# Antibody Fv design against a Desulfobacter TusE/DsrC/DsvC family sulfur relay protein

A surface crowded with lysine and arginine poses a chemical problem: a binder has to cover its nonpolar patches without stranding charges away from water. This site, formed by helices and loops of a TusE/DsrC/DsvC family sulfur relay protein from Desulfobacter, was such a surface. Nothing was tested at the bench, and all structures and binding outcomes were computed.

Target: MATLEFNGKTFEIDEDGFLLDYNMYNEEWVKYVQTQEGIDEMTDEHWKLVEVLQDYYEKNGIAPMVRVLSKLTKFKLKHIYELFPSGPGKGACKMAGLPKPTGCV

Starting Fv: VH: EVKLLESGGGLVQPGGSLKLSCAASGFDVNDYDMNWVRQAPGKGLEWIGEIRKGGTKINYTPSLKDKFIISRDNAKNTLYLQMIKVRSEDTALYYCVREDSDGNGLASWGQGTLVTVSA VL: QAVVTQESALTTSPGETVTLTCRSSTGAGMEDVLVNWVQEKPDHLFTGLIGGTDTRLPGVPARFSGSLIGDKAALTITGAQTEDEAIYFCALDYKKTTVFGGGTKLTVL

The two are predicted to dock like this:
């Protein structure tokens, strides 16, 4: 457990930098992860990925497997890595405010 | 009907260069992710790289990144593979591959063009 | 770096169900990759069968299906036909790259 400050906001994170409380997700969290990923500008495709992840998590309580995420977004894995260099877990799930993925089932 | 025709293969000396072409018909090359794949004699398949639809993003097999340049000419509906300082291990059939419209898989393949690197 | 392993050869008979498998030697779970299956028939005639691990590509007969079984990806041919005699390659999409397996020669007798 650790505390992160970014742009005047305080976030509680796990040892891998994931939010401990999904409800702490906000615009400053997105800007923080955007900076860490080296994303110059958030595009509609970035937001589609984040929003699909959030919708799935809110309904199911876990992050989707890569295969499921790819089907829901219609983004192939290489495209997800182009959008989020750290990948669907450490990049996109983290930005979406999801807890560290522990497995998809 | 989707068709892919590779050309430009042939005999080349070690250290030389060669530019392969893939003429496409039945679809616009800019609307699909396009790939190059090769198969050396008696070997399996090796993915070289892809050029993303609608843009200039190119992904390569890391060990091959400095040996090949993929490009696309939308006006000619043609995909290219520039080979740089070829070596004997570059002897192979070279295939142009179009992904399906949803980008799920390696749907359509050309017949290949043979590159032989020999002194 | 990743080595993708497939059976070297399998033999089946017309009407039988046969399963070809594909796994990564790096120990990366198949849930972290997407799997493609490609068929090679004589004179280098390649056709894509499956993408996204379990999505049948357009025009591919319904007898072909893709799945995950344990730590392996699988291509199942339900009711094999003589024209299914071919070499089958799997290819793993991982991060920004694609890596092919060595191929499985399927004989249908």
């Amino acid at each position: 457990m650790a505390t992160l400050e970014f742009n005047g906001k305080t976030f509680e994170i796990d040892e891998d930098g994931f939010l401990l409380d999904y409800n702490m997700y906000n615009e400053e969290w997105v800007k923080y992860v955007q900076t860490q990923e080296g994303i110059d500008e958030m595009t509609d495709e970035h937001w589609k990925l984040v929003e699909v992840l959030q919708d799935y998590y809110e309904k199911n309580g876990i992050a989707p497997m890569v295969r499921v995420l790819s089907k829901l977004t219609k983004f192939k894995l290489k495209h997800i890595y182009e959008l989020f260099p750290s990948g669907p877990g450490k990049g996109a799930c983290k930005m979406a405010g999801l807890p560290k993925p522990t497995g998809c089932v | 009907e989707v068709k892919l025709l590779e050309s430009g293969g042939g005999l080349v000396q070690p250290g030389g260069s060669l530019k392969l072409s893939c003429a496409a018909s039945g679809f616009d090359v800019n609307d699909y992710d396009m790939n190059w794949v090769r198969q050396a004699p008696g070997k399996g398949l090796e993915w070289i790289g892809e050029i993303r639809k609608g843009g200039t993003k190119i992904n390569y097999t890391p060990s091959l990144k400095d040996k090949f340049i993929i490009s696309r000419d939308n006006a000619k509906n043609t995909l290219y593979l520039q080979m740089i300082k070829v070596r004997s291990e570059d002897t192979a059939l070279y295939y142009c591959v179009r992904e399906d419209s949803d980008g799920n898989g390696l749907a359509s393949w050309g017949q290949g063009t043979l590159v032989t690197v020999s002194a | 770096q990743a080595v993708v392993t497939q059976e070297s050869a399998l033999t089946t008979s017309p009407g039988e169900t046969v399963t070809l498998t594909c796994r990564s030697s790096t120990g990366a779970g198949m849930e972290d990759v997407l799997v493609n299956w490609v068929q090679e028939k004589p004179d280098h005639l390649f056709t894509g069968l499956i993408g996204g691990t379990d999505t049948r590509l357009p025009g591919v007969p319904a007898r072909f299906s893709g799945s995950l079984i344990g730590d392996k990806a699988a291509l199942t041919i339900t009711g094999a036909q003589t024209e299914d005699e071919a070499i089958y390659f799997c290819a793993l999409d991982y991060k920004k790259t694609t890596v092919f397996g060595g191929g499985t020669k399927l004989t249908v007798l």

Numbering is sequential along each chain. Binder residues carry VH or VL, and unprefixed residues belong to the target.

Initially, VH D33, VH E50 and VH E99 formed salt bridges with K76, VL D93 with K78, VL D54 with R67 and K71, and VH R52 with E82.

## 1. VL L34F and VL T53Y

The predicted affinity of the VL L34F, VL T53Y variant came out far behind the starting design. In CDR-L1, the phenylalanine kept leucine's contacts with V66, R67 and L77 and added S70. In CDR-L2, tyrosine lay against R67 as threonine had. The VL D93 salt bridge to K78 disappeared, so the rings may have displaced the neighbouring interface.

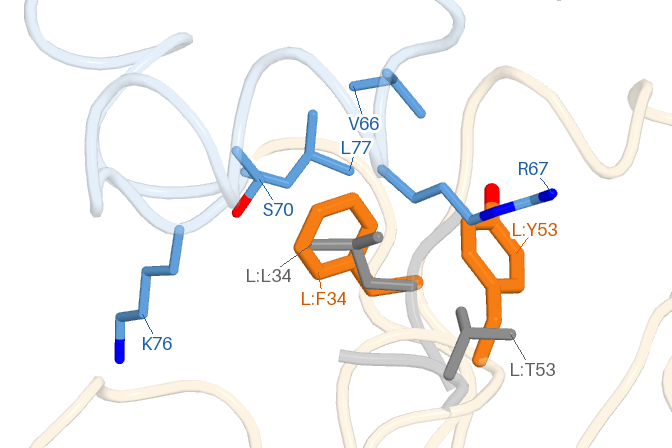
VL L34F and VL T53Y near V66, R67, S70 and L77, with old side chains gray, new ones orange and target residues blue. Throughout, dashed lines are the polar contacts of just the one model drawn; some don't hold up in repeat predictions, and the text doesn't count them.

## 2. VL T98D

VL T98D appeared inconsequential for predicted binding. This CDR-L3 position exchanged a hydrogen bond to K78 for a salt bridge, perhaps gaining little because VL D93 already paired with that lysine. The starting design remained the running best.

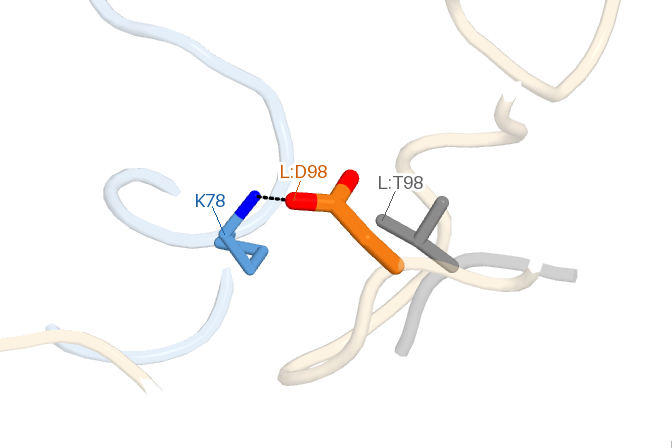
VL T98D beside K78.

## 3. VL Y94L

With VL Y94L installed, the Fv was predicted to be a superior binder, and it became the running best. The CDR-L3 tyrosine had only grazed L77, and leucine grazed L77 and K78. Elsewhere, VH N104 gained a hydrogen bond to the K74 backbone and, along with VH E99, nestled against K76. The smaller side chain may have let adjacent loops settle.

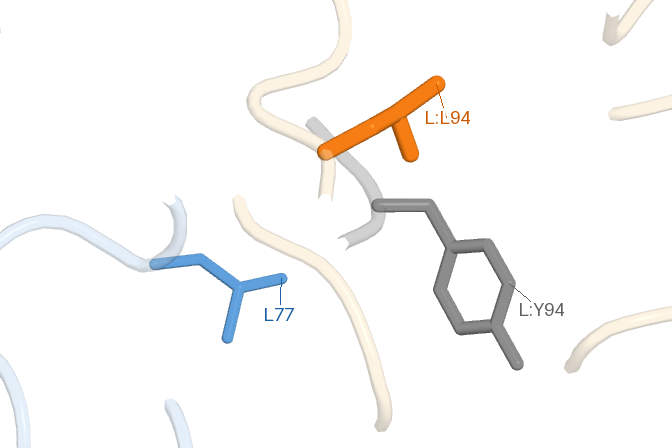
VL Y94L beside L77.

## 4. VL D32Y and VL L34M

The binder with VL D32Y and VL L34M was a much weaker predicted hit than the running best. Within CDR-L1, tyrosine left aspartate's partner V105 for M65, G103 and C104, hydrogen bonding to the G103 backbone. Methionine kept only R67, giving up V66, S70, K76 and L77. The new contacts apparently could not replace that lost coverage.

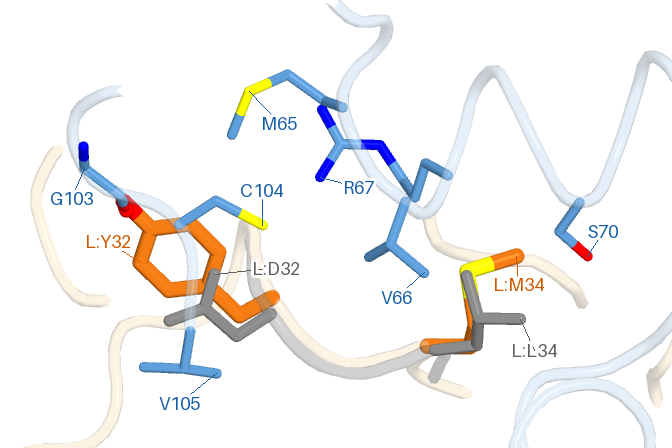
VL D32Y and VL L34M near M65, V66, R67, G103 and V105.

## 5. VH G103A and VH N104L

Modelled affinity after VH G103A and VH N104L stood level with the running best, and neither CDR-H3 mutation was kept. Alanine, like glycine, made no lasting contact. Leucine could not donate asparagine's hydrogen bond to the K74 backbone but rested against S70, K74 and K76, possibly an even trade.

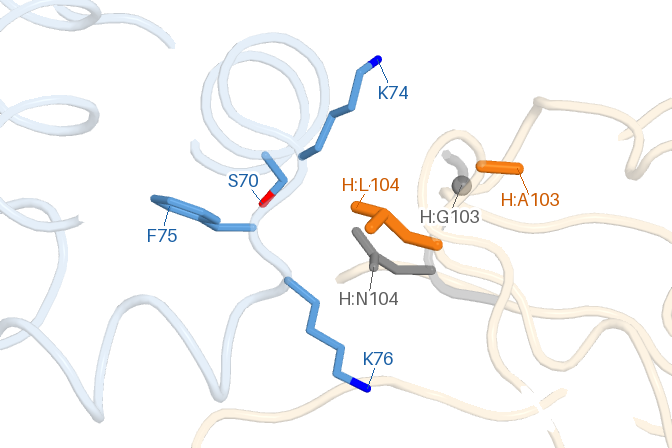
VH G103A and VH N104L near S70, K74, F75 and K76.

## 6. VH N104L and VL D93E

The computed affinity of the VH N104L, VL D93E variant came out behind the running best. This time the leucine merely brushed S70, leaving the lost K74 hydrogen bond uncompensated. In CDR-L3, glutamate kept aspartate's hydrogen bonds to the L77 and K78 backbone, but lay along K78 without the salt bridge. Either loss could have contributed.

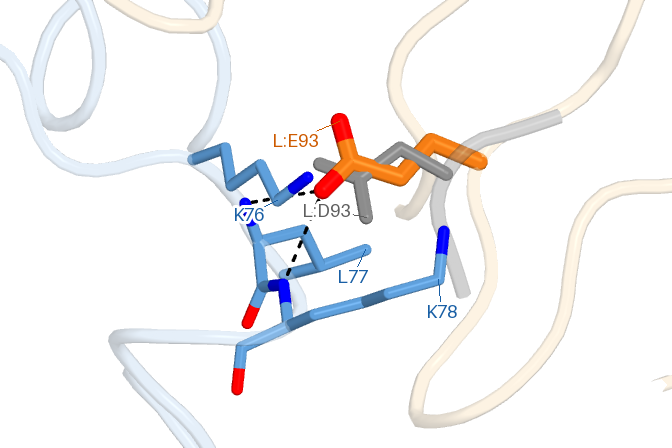
VL D93E beside K76, L77 and K78.

## 7. VH R52Y, VH D102S and VL K95R

Together, VH R52Y, VH D102S and VL K95R appeared highly detrimental to predicted binding. Previously, VH R52 in CDR-H2 had engaged H79 and E82, VH D102 in CDR-H3 had paired with K74, and VL K95 in CDR-L3 had touched Y81. The variant could not be placed reliably on the target, so its contacts were unknown. Removing charged partners of E82 and K74 was a plausible cause.

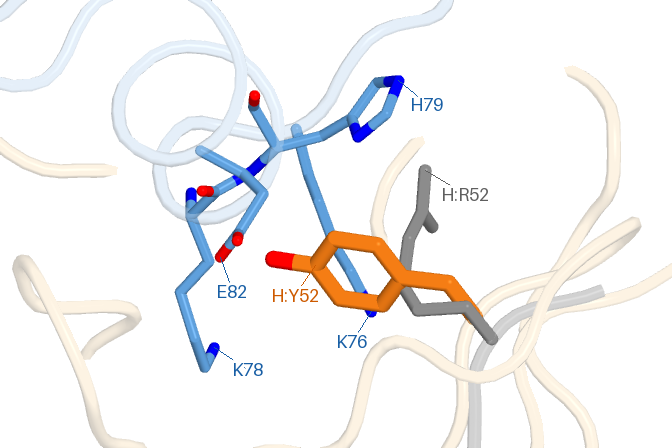
VH R52Y near K76, K78, H79 and E82.

## 8. VL L34N and VL L94Y

With VL L34N and VL L94Y installed, the Fv was expected to be a far inferior binder. The small, polar asparagine held none of leucine's contacts, including those with nonpolar V66 and L77. The restored tyrosine skimmed L77, and the VH N104 hydrogen bond gained in candidate 3 vanished. Both mutations probably cost something.

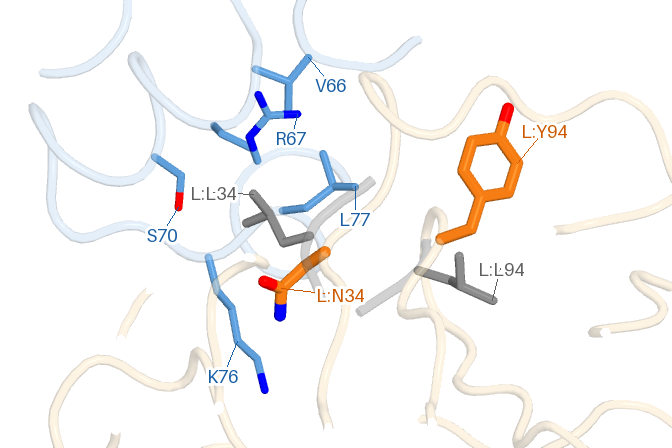
VL L34N and VL L94Y near V66, R67, S70, K76 and L77.

## 9. VH R52Y, VH D102S and VL G52R

The binder with VH R52Y, VH D102S and VL G52R was a far weaker modelled hit than the running best. Tyrosine hydrogen bonded to E82 but lost arginine's salt bridge and H79 contacts, while serine gave up the K74 salt bridge. Replacing a CDR-L2 glycine that had grazed R67, the new arginine hydrogen bonded to S70 and lay against K71. Extra positive charge likely suited this basic patch poorly.

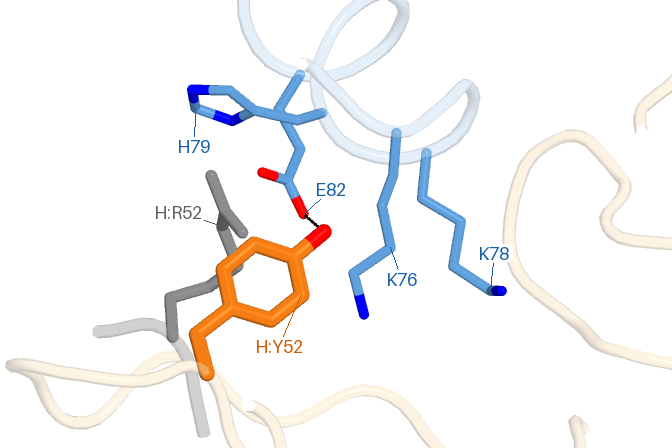
VH R52Y near K76, K78, H79 and E82.

## 10. VL D93E

Predicted affinity after VL D93E alone stood level with the running best, which was retained. As in candidate 6, the longer acid kept the backbone hydrogen bonds and traded the K78 salt bridge for contact along that lysine. This suggested that VH N104L had contributed to the earlier decline, at least in that combination.

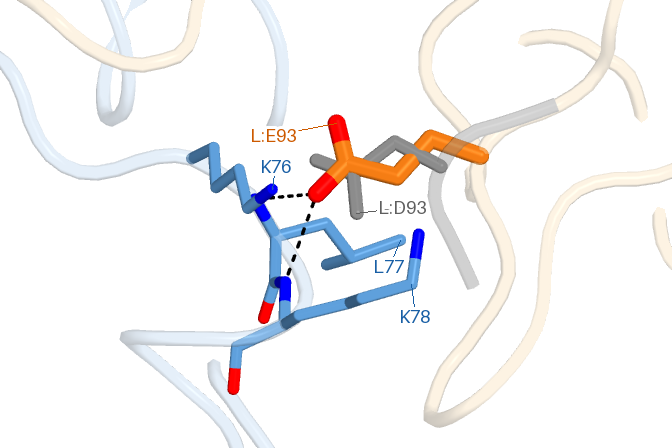
VL D93E beside K76, L77 and K78.

## 11. VH R52E, VL E31Y and VL D93Q

The expected affinity of the VH R52E, VL E31Y, VL D93Q variant came out far behind the running best. Charge reversal at VH 52 turned the E82 salt bridge into a like-charge encounter. Neutral glutamine at VL 93 lost both the K78 salt bridge and the backbone hydrogen bonds. In CDR-L1, tyrosine touched M65 as glutamate had, making the other mutations the likelier causes.

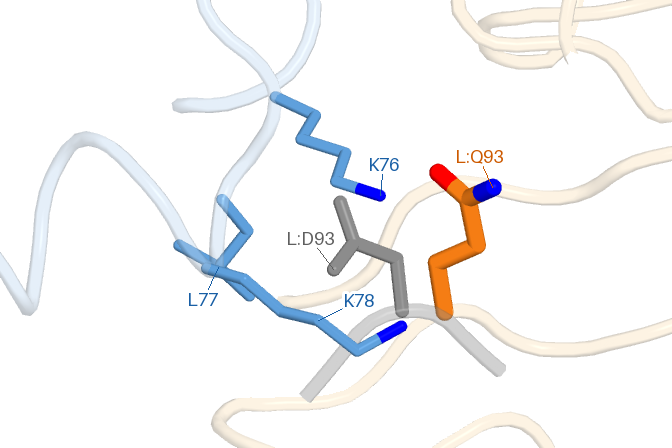
VL D93Q beside K76, L77 and K78.

## 12. VH N59R, VL G52R and VL T55I

The combination of VH N59R, VL G52R and VL T55I appeared strongly detrimental to computed binding. In CDR-H2, the new arginine turned asparagine's E82 hydrogen bond into a salt bridge and reached K78 and H79, but VH R52 lost its own bridge to E82. In CDR-L2, arginine hydrogen bonded to the S70, K74 and F75 backbone, and isoleucine met K71 more fully than threonine had. Added positive charge among the target's lysines may have outweighed these gains.

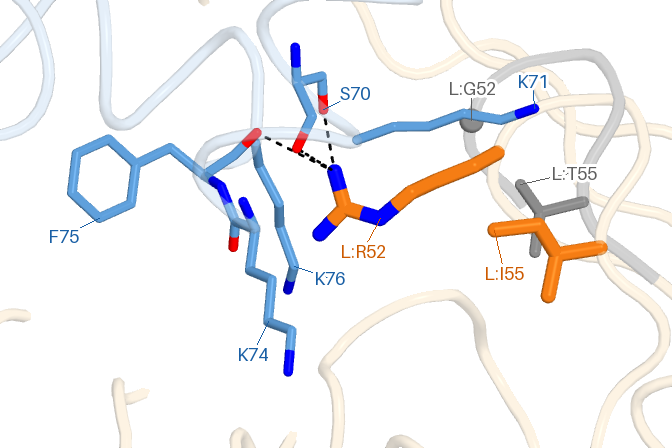
VL G52R and VL T55I near S70, K71, K74, F75 and K76.

## 13. VL T98D

With VL T98D installed, now alongside VL Y94L, the Fv was predicted to be an inferior binder. Aspartate again formed a salt bridge with K78. However, the VL T97 backbone lost its hydrogen bond to K78, VH E50 lost its close fit against that lysine, and VH N104 released K74. The effect of this acid seemed to depend on its surroundings.

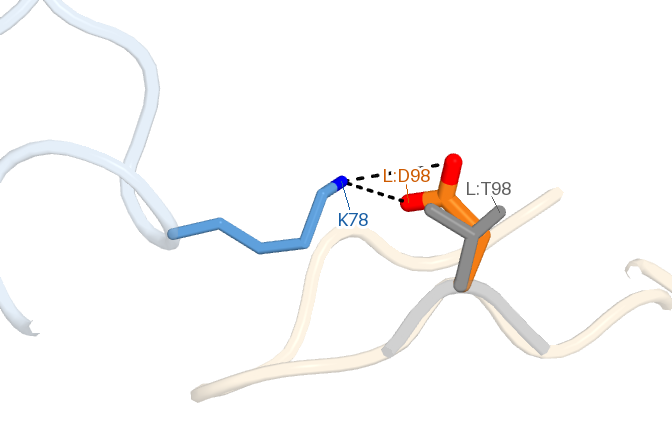
VL T98D beside K78.

## 14. VL D93E and VL T98D

The binder with VL D93E and VL T98D was a stronger predicted hit and became the running best, although neither mutation had helped alone. Glutamate held the L77 and K78 backbone, while aspartate replaced threonine's hydrogen bond with a salt bridge to K78. The pair appeared to divide the work, with VL D98 supplying the charge pairing that VL 93 had relinquished.

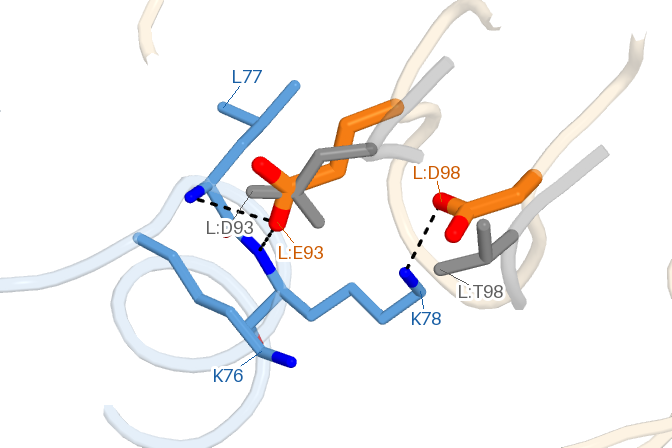
VL D93E and VL T98D beside K76, L77 and K78.

## 15. VH E50D, VL L34I and VL D54I

Computed affinity after VH E50D, VL L34I and VL D54I stood far below the running best. The shorter CDR-H2 acid kept its K76 salt bridge and added one to K78. Isoleucine at VL 34 retained V66 and R67 but lost L77. In CDR-L2, isoleucine touched R67 but could not replace aspartate's salt bridges to R67 and K71, plausibly the largest cost.

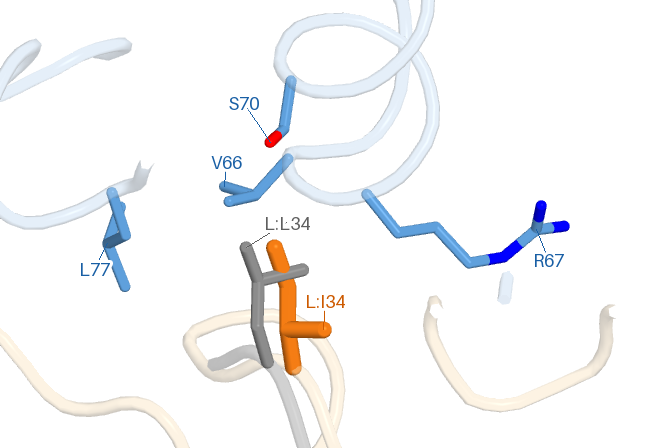
VL L34I near V66, R67, S70 and L77.

## 16. VH L106F, VL A28I and VL K96S

The predicted affinity of the VH L106F, VL A28I, VL K96S variant came out ahead, making it the running best. Neither VH 106 in CDR-H3 nor VL 28 in CDR-L1 held a persistent target contact before or after. In CDR-L3, serine grazed K78 as lysine had. The contacts did not explain the gain, though reduced repulsion near K78 or firmer loop support might have.

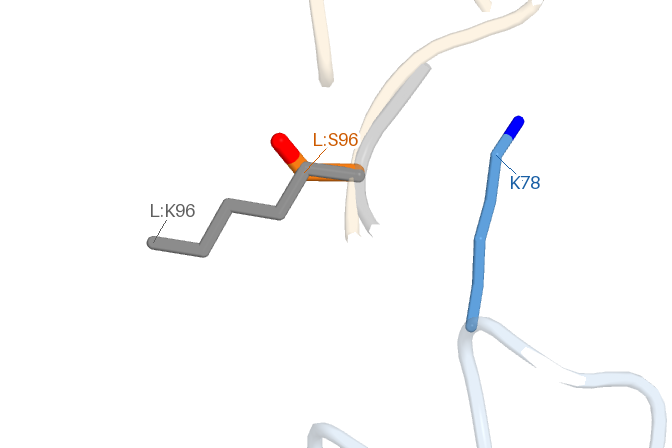
VL K96S beside K78.

## The final design and what the target favors

Candidate 16 was the best overall, with a confidently modelled interface and far better predicted binding than the start. It carried VH L106F, VL A28I, VL D93E, VL Y94L, VL K96S and VL T98D.

Final Fv: VH: EVKLLESGGGLVQPGGSLKLSCAASGFDVNDYDMNWVRQAPGKGLEWIGEIRKGGTKINYTPSLKDKFIISRDNAKNTLYLQMIKVRSEDTALYYCVREDSDGNGFASWGQGTLVTVSA VL: QAVVTQESALTTSPGETVTLTCRSSTGIGMEDVLVNWVQEKPDHLFTGLIGGTDTRLPGVPARFSGSLIGDKAALTITGAQTEDEAIYFCALELKSTDVFGGGTKLTVL

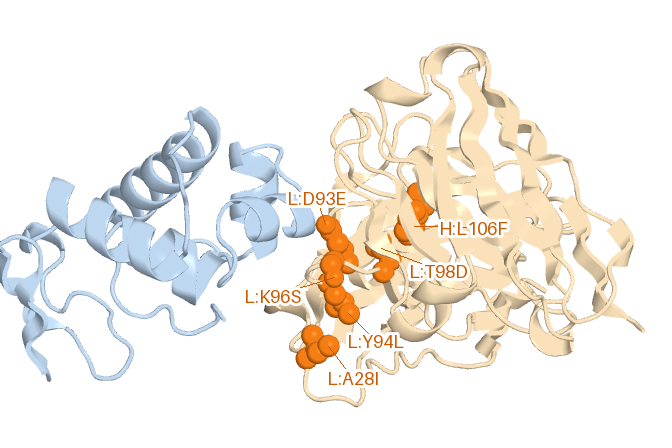
The final complex, with the target pale blue, the binder pale orange and side chains that differ from the start as orange spheres.

The predictions favored acids facing the target's basic residues: VH D33, VH E50 and VH E99 around K76, and VL D54 between R67 and K71. At K78, they favored VL E93 holding the backbone together with VL D98 pairing the charge. They also favored leucine at VL 34 over V66, R67 and L77, leucine rather than tyrosine at VL 94, and arginine at VH 52 opposite E82.

The changes to avoid were replacing VL L34 or VH R52, neutralizing the acids at VL 54, VL 93 or VH 102, and putting arginine at VL 52. Each occurred only in candidates with large predicted losses, but always alongside other mutations, so the individual costs remained uncertain.